Q: The target is the GH16 domain of probable xyloglucan endotransglucosylase/hydrolase protein 8 from Arabidopsis thaliana.

Target sequence: ATPTQSFEDNFNIMWSENHFTTSDDGEIWNLSLDNDTGCGFQTKHMYRFGWFSMKLKLVGGDSAGVVTAYYMCSENGAGPERDEIDFEFLGNRTGQPYIIQTNVYKNGTGNREMRHSLWFDPTKDYHTYSILWNNHQLVFFVDRVPIRVYKNSDKVPNNDFFPNQKPMYLFSSIWNADDWATRGGLEKTDWKKAPFVSSY

Starting minibinder: MNLFTEEELEEFLELFDELLEEAAEAKKNGADKEDYVKLFKKYLKKANMDKQDALKGFLNLLEAYPDVYDEDIEQAAKEVYKELQ

A model of the two together, with the target as the first chain:
């Protein structure tokens, strides 16, 4: 999706429509989280392979425990046989580096988490987060920088762990994950700092 | 800087594969931070992209290889990054 397309032409809101807002010209979208609920949206169409980019300005201030997600999934929910490709943006305490977690699921099996530190403050401006997905590899990008490659390698016997069979929707969401996200769950969400807002 | 074309991405990833192999050999032979500084500078000269972006890419991709990635590599990358400022 590009910032010039109408949201309604390309996306559905998944839950909590009142936590999704747009600028007057429709070019900025905001997802918010408070102690009651978060929010998420998904594409109307599924895709098999492609190069998908999302411009995102992350939750400012003290956002420990809060996760913004940008991901692809072969089902509308977390089904036991889903394929999934994740960017998860893990909220932080002021002064700490912002952490991205990436993951890959094939047929319900994940456990391929990697954590990546950002070299800029993602709360001060928009940055682009991209996934290249083809039959040979997955490449995760931050701006123009490839940060992870996951290959469909012939050197892995029966590489049943590369997602290349099922088309996927693209999703984004904001939600509370203070049981694991920040320092393994040691830093809990401070609801006095709500609403937590990610901007697109 | 623009997004990679697929050809440009493939060239960068091939370059990274070479760096990874050389870094692994260097670590096996007892490399220290200064050895990795030289290694990064060698591959930055070969990279056909912005030097800071290339360095960040190399460093991030190396994190997937715990047998190679260590504190000396991390510190070397920080030192090289400062020199590119």
């Amino acid at each position: 999706a590009t910032p010039t397309q109408s949201f309604e032409d390309n996306f559905n809101i998944m839950w909590s429509e009142n936590h999704f807002t747009t600028s007057d010209d429709g070019e900025i979208w905001n997802l918010s989280l408070d102690n009651d609920t978060g929010c998420g949206f998904q594409t109307k169409h599924m895709y098999r392979f492609g190069w998908f980019s999302m411009k995102l300005k992350l939750v400012g201030g003290d956002s420990a425990g809060v996760v913004t997600a940008y991901y692809m999934c072969s089902e509308n929910g977390a089904g036991p046989e889903r394929d999934e490709i994740d960017f998860e943006f893990l909220g932080n305490r002021t002064g700490q580096p912002y952490i991205i977690q990436t993951n890959v699921y094939k047929n319900g099996t994940g456990n391929r988490e990697m954590r990546h530190s950002l070299w800029f403050d993602p709360t001060k401006d928009y940055h682009t987060y991209s996934i290249l997905w083809n039959n040979h590899q997955l490449v995760f990008f931050v701006d123009r920088v490839p940060i992870r490659v996951y290959k469909n390698s012939d050197k892995v016997p029966n590489n049943d762990f590369f997602p290349n069979q099922k088309p996927m929707y693209l999703f984004s969401s904001i939600w509370n994950a203070d049981d694991w996200a920040t320092r393994g769950g040691l830093e809990k969400t401070d609801w006095k700092k709500a609403p937590f807002v990610s901007s697109y | 800087m623009n997004l990679f074309t697929e050809e440009e991405l493939e060239e960068f990833l091939e370059l990274f594969d070479e760096l990874l192999e050389e870094a692994a050999e260097a670590k096996k032979n007892g490399a220290d931070k200064e050895d990795y500084v030289k290694l990064f500078k060698k591959y930055l000269k070969k990279a056909n992209m912005d030097k800071q972006d290339a360095l960040k890419g190399f460093l991030n991709l190396l994190e997937a290889y715990p047998d190679v990635y260590d504190e000396d590599i991390e510190q070397a990358a920080k030192e090289v990054y400062k020199e590119l400022q």

A: All the structures and binding changes discussed here are computed predictions, not measurements.

Q: The first variant combines D53I and A64K in the binder's third helix. Asp53 forms a salt bridge with target Arg144 and touches Val145, while Ala64 rests on target Met114. What happens?

A: Predicted binding is essentially unchanged, so the starting design remains the parent sequence. Ile53 lies against target Arg144 and Val145 without the salt bridge. Lys64 keeps the Met114 contact and hydrogen bonds to the backbone of target Val149, and binder Asn2 reaches target Trp51. Gains and losses may cancel.

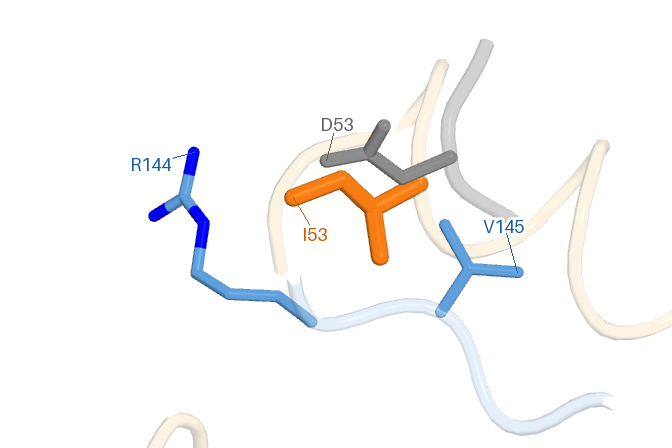
D53I beside target Arg144 and Val145, with the old side chain gray, the new one orange and target residues blue. Dashes in these pictures mark polar contacts in a single prediction; some don't hold up in repeat predictions, and the text doesn't count them.

Q: What about T5F? Thr5, in the binder's opening loop, only grazes target Trp51.

A: This variant ranks far worse and has no reliable placement on the target. Threonine's slight contact doesn't explain that. It often caps the start of a helix, so a structural role that phenylalanine cannot fill is possible.

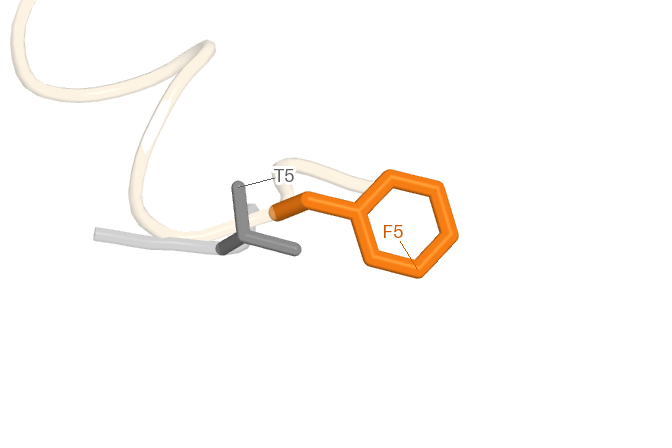
T5F, with no target residue close enough to be drawn.

Q: And L13Y with A64V? Leu13, in the binder's first helix, touches target Val149, and Ala64 touches target Met114.

A: Predicted binding is greatly reduced, and the binder's position becomes uncertain. Tyrosine may be too bulky for leucine's place, and beta-branched valine suits a helix less well than alanine, but their effects can't be separated.

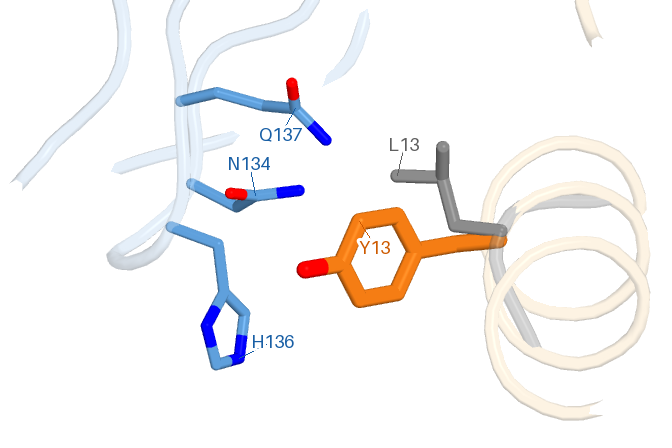
L13Y with target Asn134, His136 and Gln137, the old binder laid onto the new pose.

Q: How do M49V and G57L fare? Binder Met49 is a loop residue with no consistent target contact, and Gly57, in the third helix, brushes target Val145 and Pro146.

A: The pair is predicted to bind much worse, with no dependable arrangement of the complex. Glycine may let the helix approach more closely than leucine allows, though losing Met49 could also disturb the binder's fold.

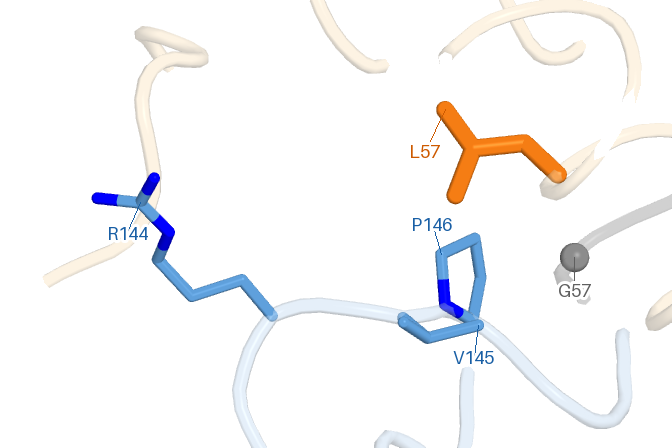
G57L near target Arg144, Val145 and Pro146.

Q: What does A64M do alone, replacing the alanine against target Met114?

A: The modelled interface deteriorates. Met64 only skims target Met114, Ile147, Arg148 and Val149, and binder Leu61 loses target Ile147, although binder Asn2 gains hydrogen bonds to target Trp51 and Ser53. Methionine may unsettle the local packing. Length alone is an unlikely cause, since lysine is tolerated here alongside D53I.

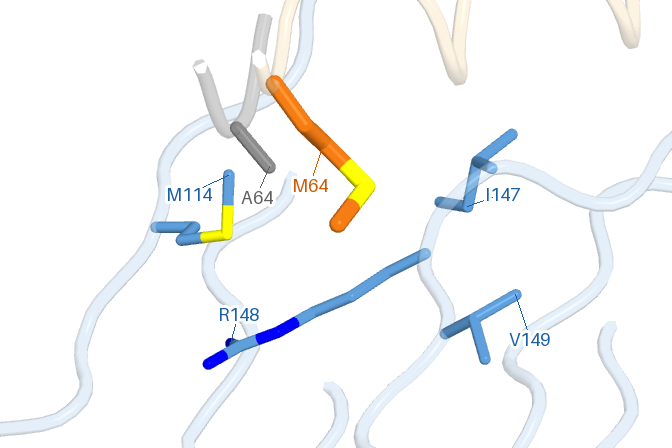
A64M among target Met114, Ile147, Arg148 and Val149.

Q: D53E lengthens the acidic side chain that pairs with target Arg144 and touches Val145. Does that matter?

A: It ranks about level with the parent sequence, which stays. Glu53 keeps the salt bridge and lies against both residues, and the backbone of binder Leu3 gains a hydrogen bond to target Arg144. Position 53 appears tolerant.

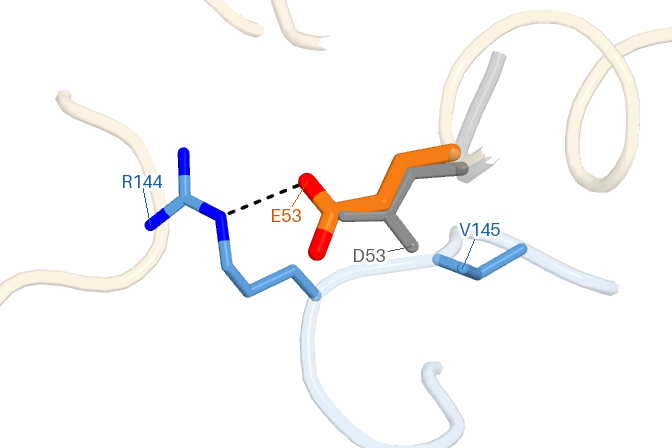
D53E beside target Arg144 and Val145.

Q: What about E6Y with K56M? Glu6, in the first helix, lies against target Trp51, and Lys56, in the third, against target Trp119 and Val145.

A: Predicted binding is greatly improved, and both substitutions enter the parent sequence. Tyr6 contacts target Trp51 and Leu132, while Met56 keeps only Trp119. The salt bridges from binder Asp17 and Asp53 to target Lys151 and Arg144 disappear. Uncharged, largely nonpolar side chains probably suit the two tryptophans better, though neither substitution can be credited alone.

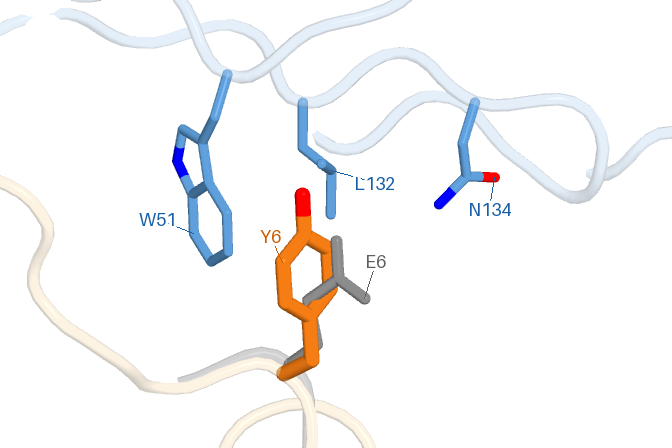
E6Y with target Trp51, Leu132 and Asn134.

Q: In this parent sequence, the loop residue Phe4 touches target Trp51, Phe141 and Pro146. What does F4M do?

A: It is predicted to bind better and is carried forward. Met4 keeps target Phe141 and Pro146 but gives up Trp51. A flexible side chain may fit this hydrophobic patch more comfortably than a rigid ring.

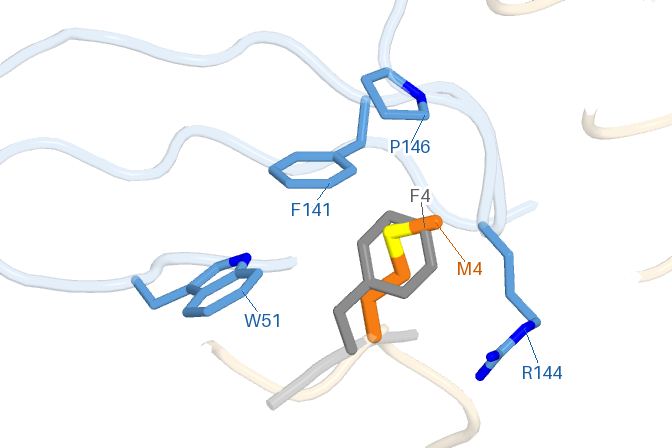
F4M with target Trp51, Phe141, Arg144 and Pro146.

Q: And M4Y, replacing that methionine against target Phe141 and Pro146?

A: The variant ranks worse, so Met4 stays. Tyr4 leaves the patch for target Arg144, which loses its backbone hydrogen bonds from binder Asn2 and Leu3 and its salt bridge with binder Glu8. New contacts, including binder Met1 and Leu3 against that arginine, apparently don't compensate. The ring seems to rearrange the loop.

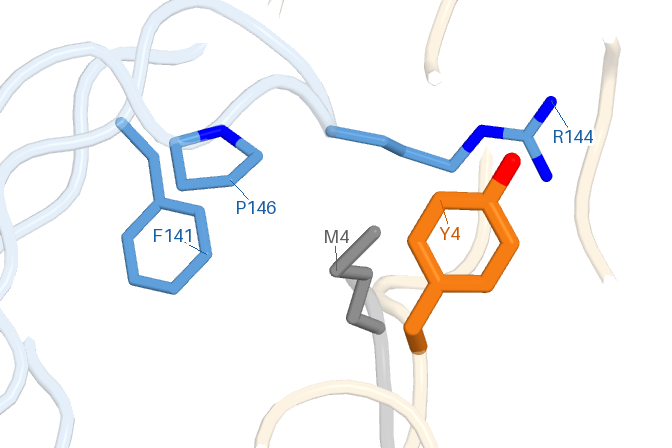
M4Y with target Phe141, Arg144 and Pro146.

Q: Binder Glu63, in the third helix, makes only glancing contact with target Met114 and Arg115. How does E63M compare?

A: The modelled interface improves slightly, and Met63 joins the parent sequence. It settles against target Met114, while binder Asn60 gains a hydrogen bond to target His116. A nonpolar side chain is plausibly a better neighbour for methionine than a carboxylate is.

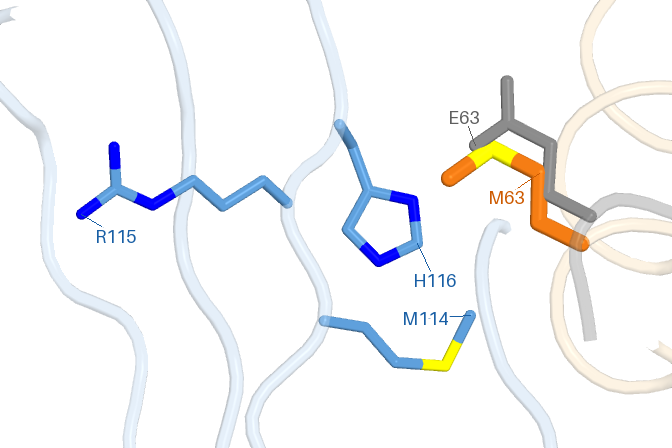
E63M beside target Met114, Arg115 and His116.

Q: What about N2D? Asn2, in the opening loop, hydrogen bonds through its backbone to target Arg144.

A: Predicted binding is about the same, and the parent sequence keeps Asn2. Asp2 makes the same bond, as might be expected when the backbone supplies it. Binder Met1 and Met63 pick up target Arg144 and His116 respectively, while Tyr6 loses target Leu132.

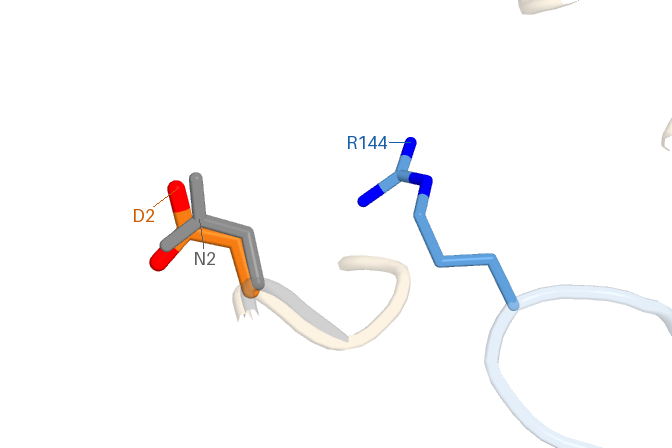
N2D beside target Arg144.

Q: Suppose L9W and L61F come together. Leu9, in the first helix, contacts target Val139, Phe141 and Pro146, and Leu61, in the third, contacts target Ile147 and Arg148.

A: That variant ranks far worse. Both rings touch more of the target: Trp9 adds Val149 and a hydrogen bond to Gln137 but loses Phe141, and Phe61 adds Pro146 and Val149. Meanwhile, binder Leu3 loses target Thr128 and Arg144, and binder Glu8 loses its salt bridge. Extra bulk at either position may shift the binder enough to disturb its N-terminal contacts.

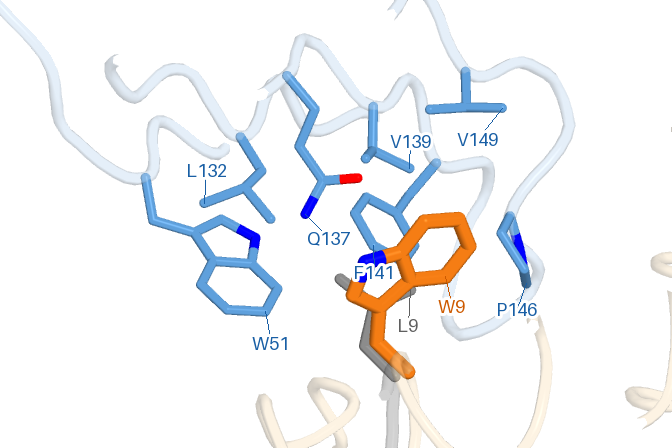
L9W among target residues including Gln137, Val139, Phe141, Pro146 and Val149.

Q: How about T5W with A64R? Thr5 is just within reach of target Trp51, and Ala64 still sits on target Met114.

A: The modelled interface deteriorates sharply. Trp5 lies against target Arg144, and Arg64 keeps Met114 while hydrogen bonding to target His116. Despite other added contacts, binder Leu3 loses target Thr128 and Arg144, and Met4 loses target Phe141. Given T5F, a ring at position 5 is a reasonable suspect, but Arg64 may contribute.

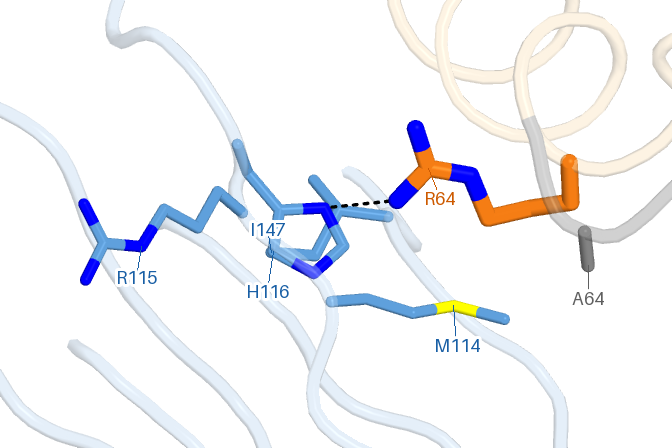
A64R with target Met114, Arg115, His116 and Ile147.

Q: What follows from M56E and L61I? Met56 rests on target Trp119, and Leu61 on target Ile147 and Arg148.

A: The variant is predicted to bind far worse, and its docking is too uncertain to assign contacts. A charge beside the tryptophan could be costly, as could isoleucine's branching within the helix.

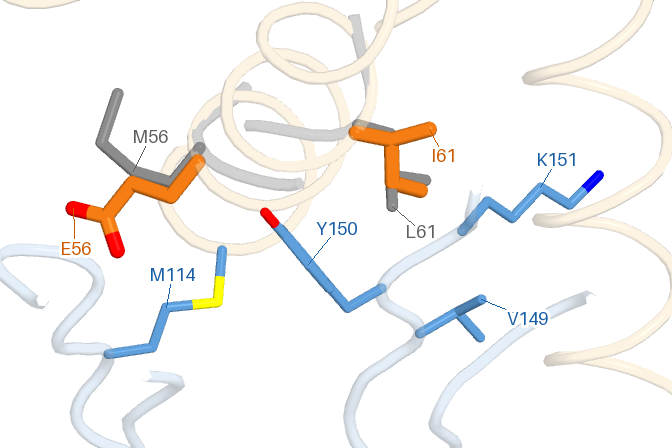
L61I and M56E with target Met114, Val149, Tyr150 and Lys151, the old binder laid onto the new pose.

Q: And Y6W with L13N? Tyr6 touches target Trp51 and Leu132, and Leu13 touches target Val149.

A: Predicted binding is much reduced. Trp6 finds no lasting partner, and Asn13 only grazes target Gln137 and Val149. Binder Asp17 regains its salt bridge with target Lys151, but Leu3 and Met4 lose target Thr128 and Phe141. An oversized ring, a polar replacement for leucine, or both probably loosen the first helix's packing.

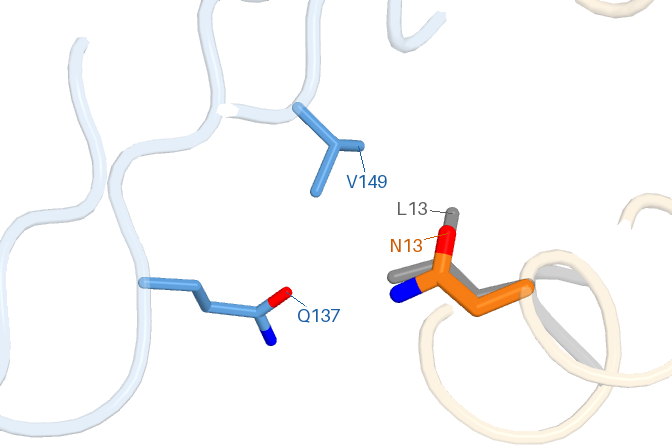
L13N beside target Gln137 and Val149.

Q: What does M4F do in the current parent sequence, where Met4 contacts target Phe141 and Pro146?

A: It ranks worse. Phe4 touches target Arg144 and Pro146 but not Phe141. Binder Leu3 trades target Thr128 and Arg144 for Trp51, and binder Glu8 loses its salt bridge. As with tyrosine, the loop seems to accommodate a ring less well than methionine.

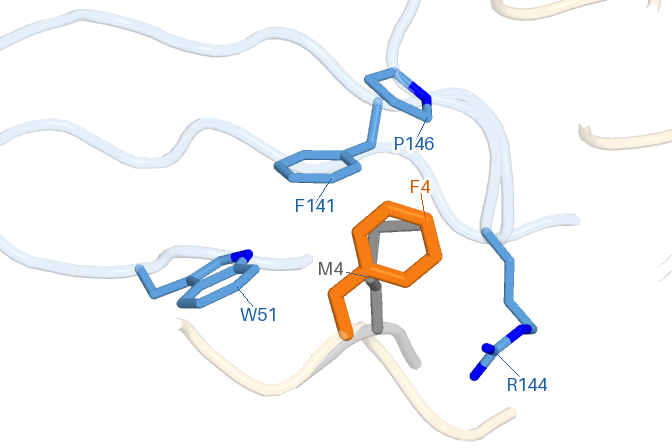
M4F with target Trp51, Phe141, Arg144 and Pro146.

Q: Which design ranks best overall?

A: The one carrying F4M, E6Y, K56M and E63M. It is predicted to bind far better than the start, and its interface is modelled with confidence.

Its sequence: MNLMTYEELEEFLELFDELLEEAAEAKKNGADKEDYVKLFKKYLKKANMDKQDALMGFLNLLMAYPDVYDEDIEQAAKEVYKELQ

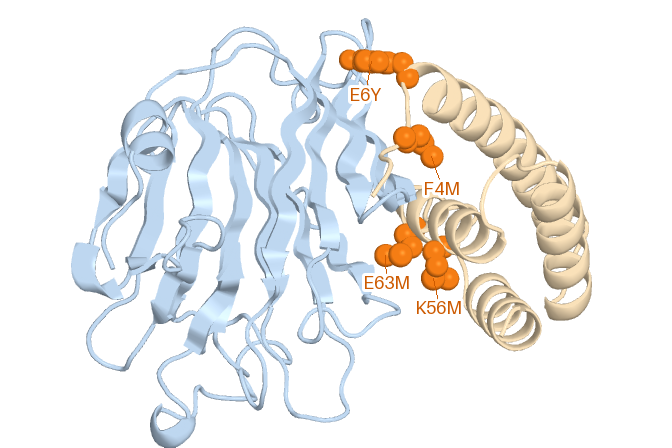
The whole final complex, with the target pale blue, the binder pale orange and the side chains changed by F4M, E6Y, K56M and E63M as orange spheres.

Q: What does this target want from a binder?

A: The predictions favor well-fitted nonpolar side chains across the target's strands. Near the binder's N-terminus, that means flexible Met4 on target Phe141 and Pro146, and Tyr6 on target Trp51 and Leu132. Binder Leu9, Phe12 and Leu13 together cover target Val139, Phe141, Pro146 and Val149. In the third helix, they favor Met56 on target Trp119, Leu61 on target Ile147 and Arg148, and Met63 and Ala64 on target Met114.

Polar contacts complete the modelled interface. Target Arg144 is held by binder Glu8 and the backbone of Asn2 and Leu3, and target His116 by binder Asn60. The salt bridges from binder Asp17 and Asp53 appear dispensable.

The predictions disfavor aromatic rings at binder positions 4 and 5, and methionine at 64. With less certainty, because the substitutions come in pairs, they also disfavor extra bulk at 9, 13, 57 and 61, tryptophan at 6, a small polar residue at 13 and a charge at 56. Added contacts tend not to improve predicted binding when they displace the existing hydrophobic packing.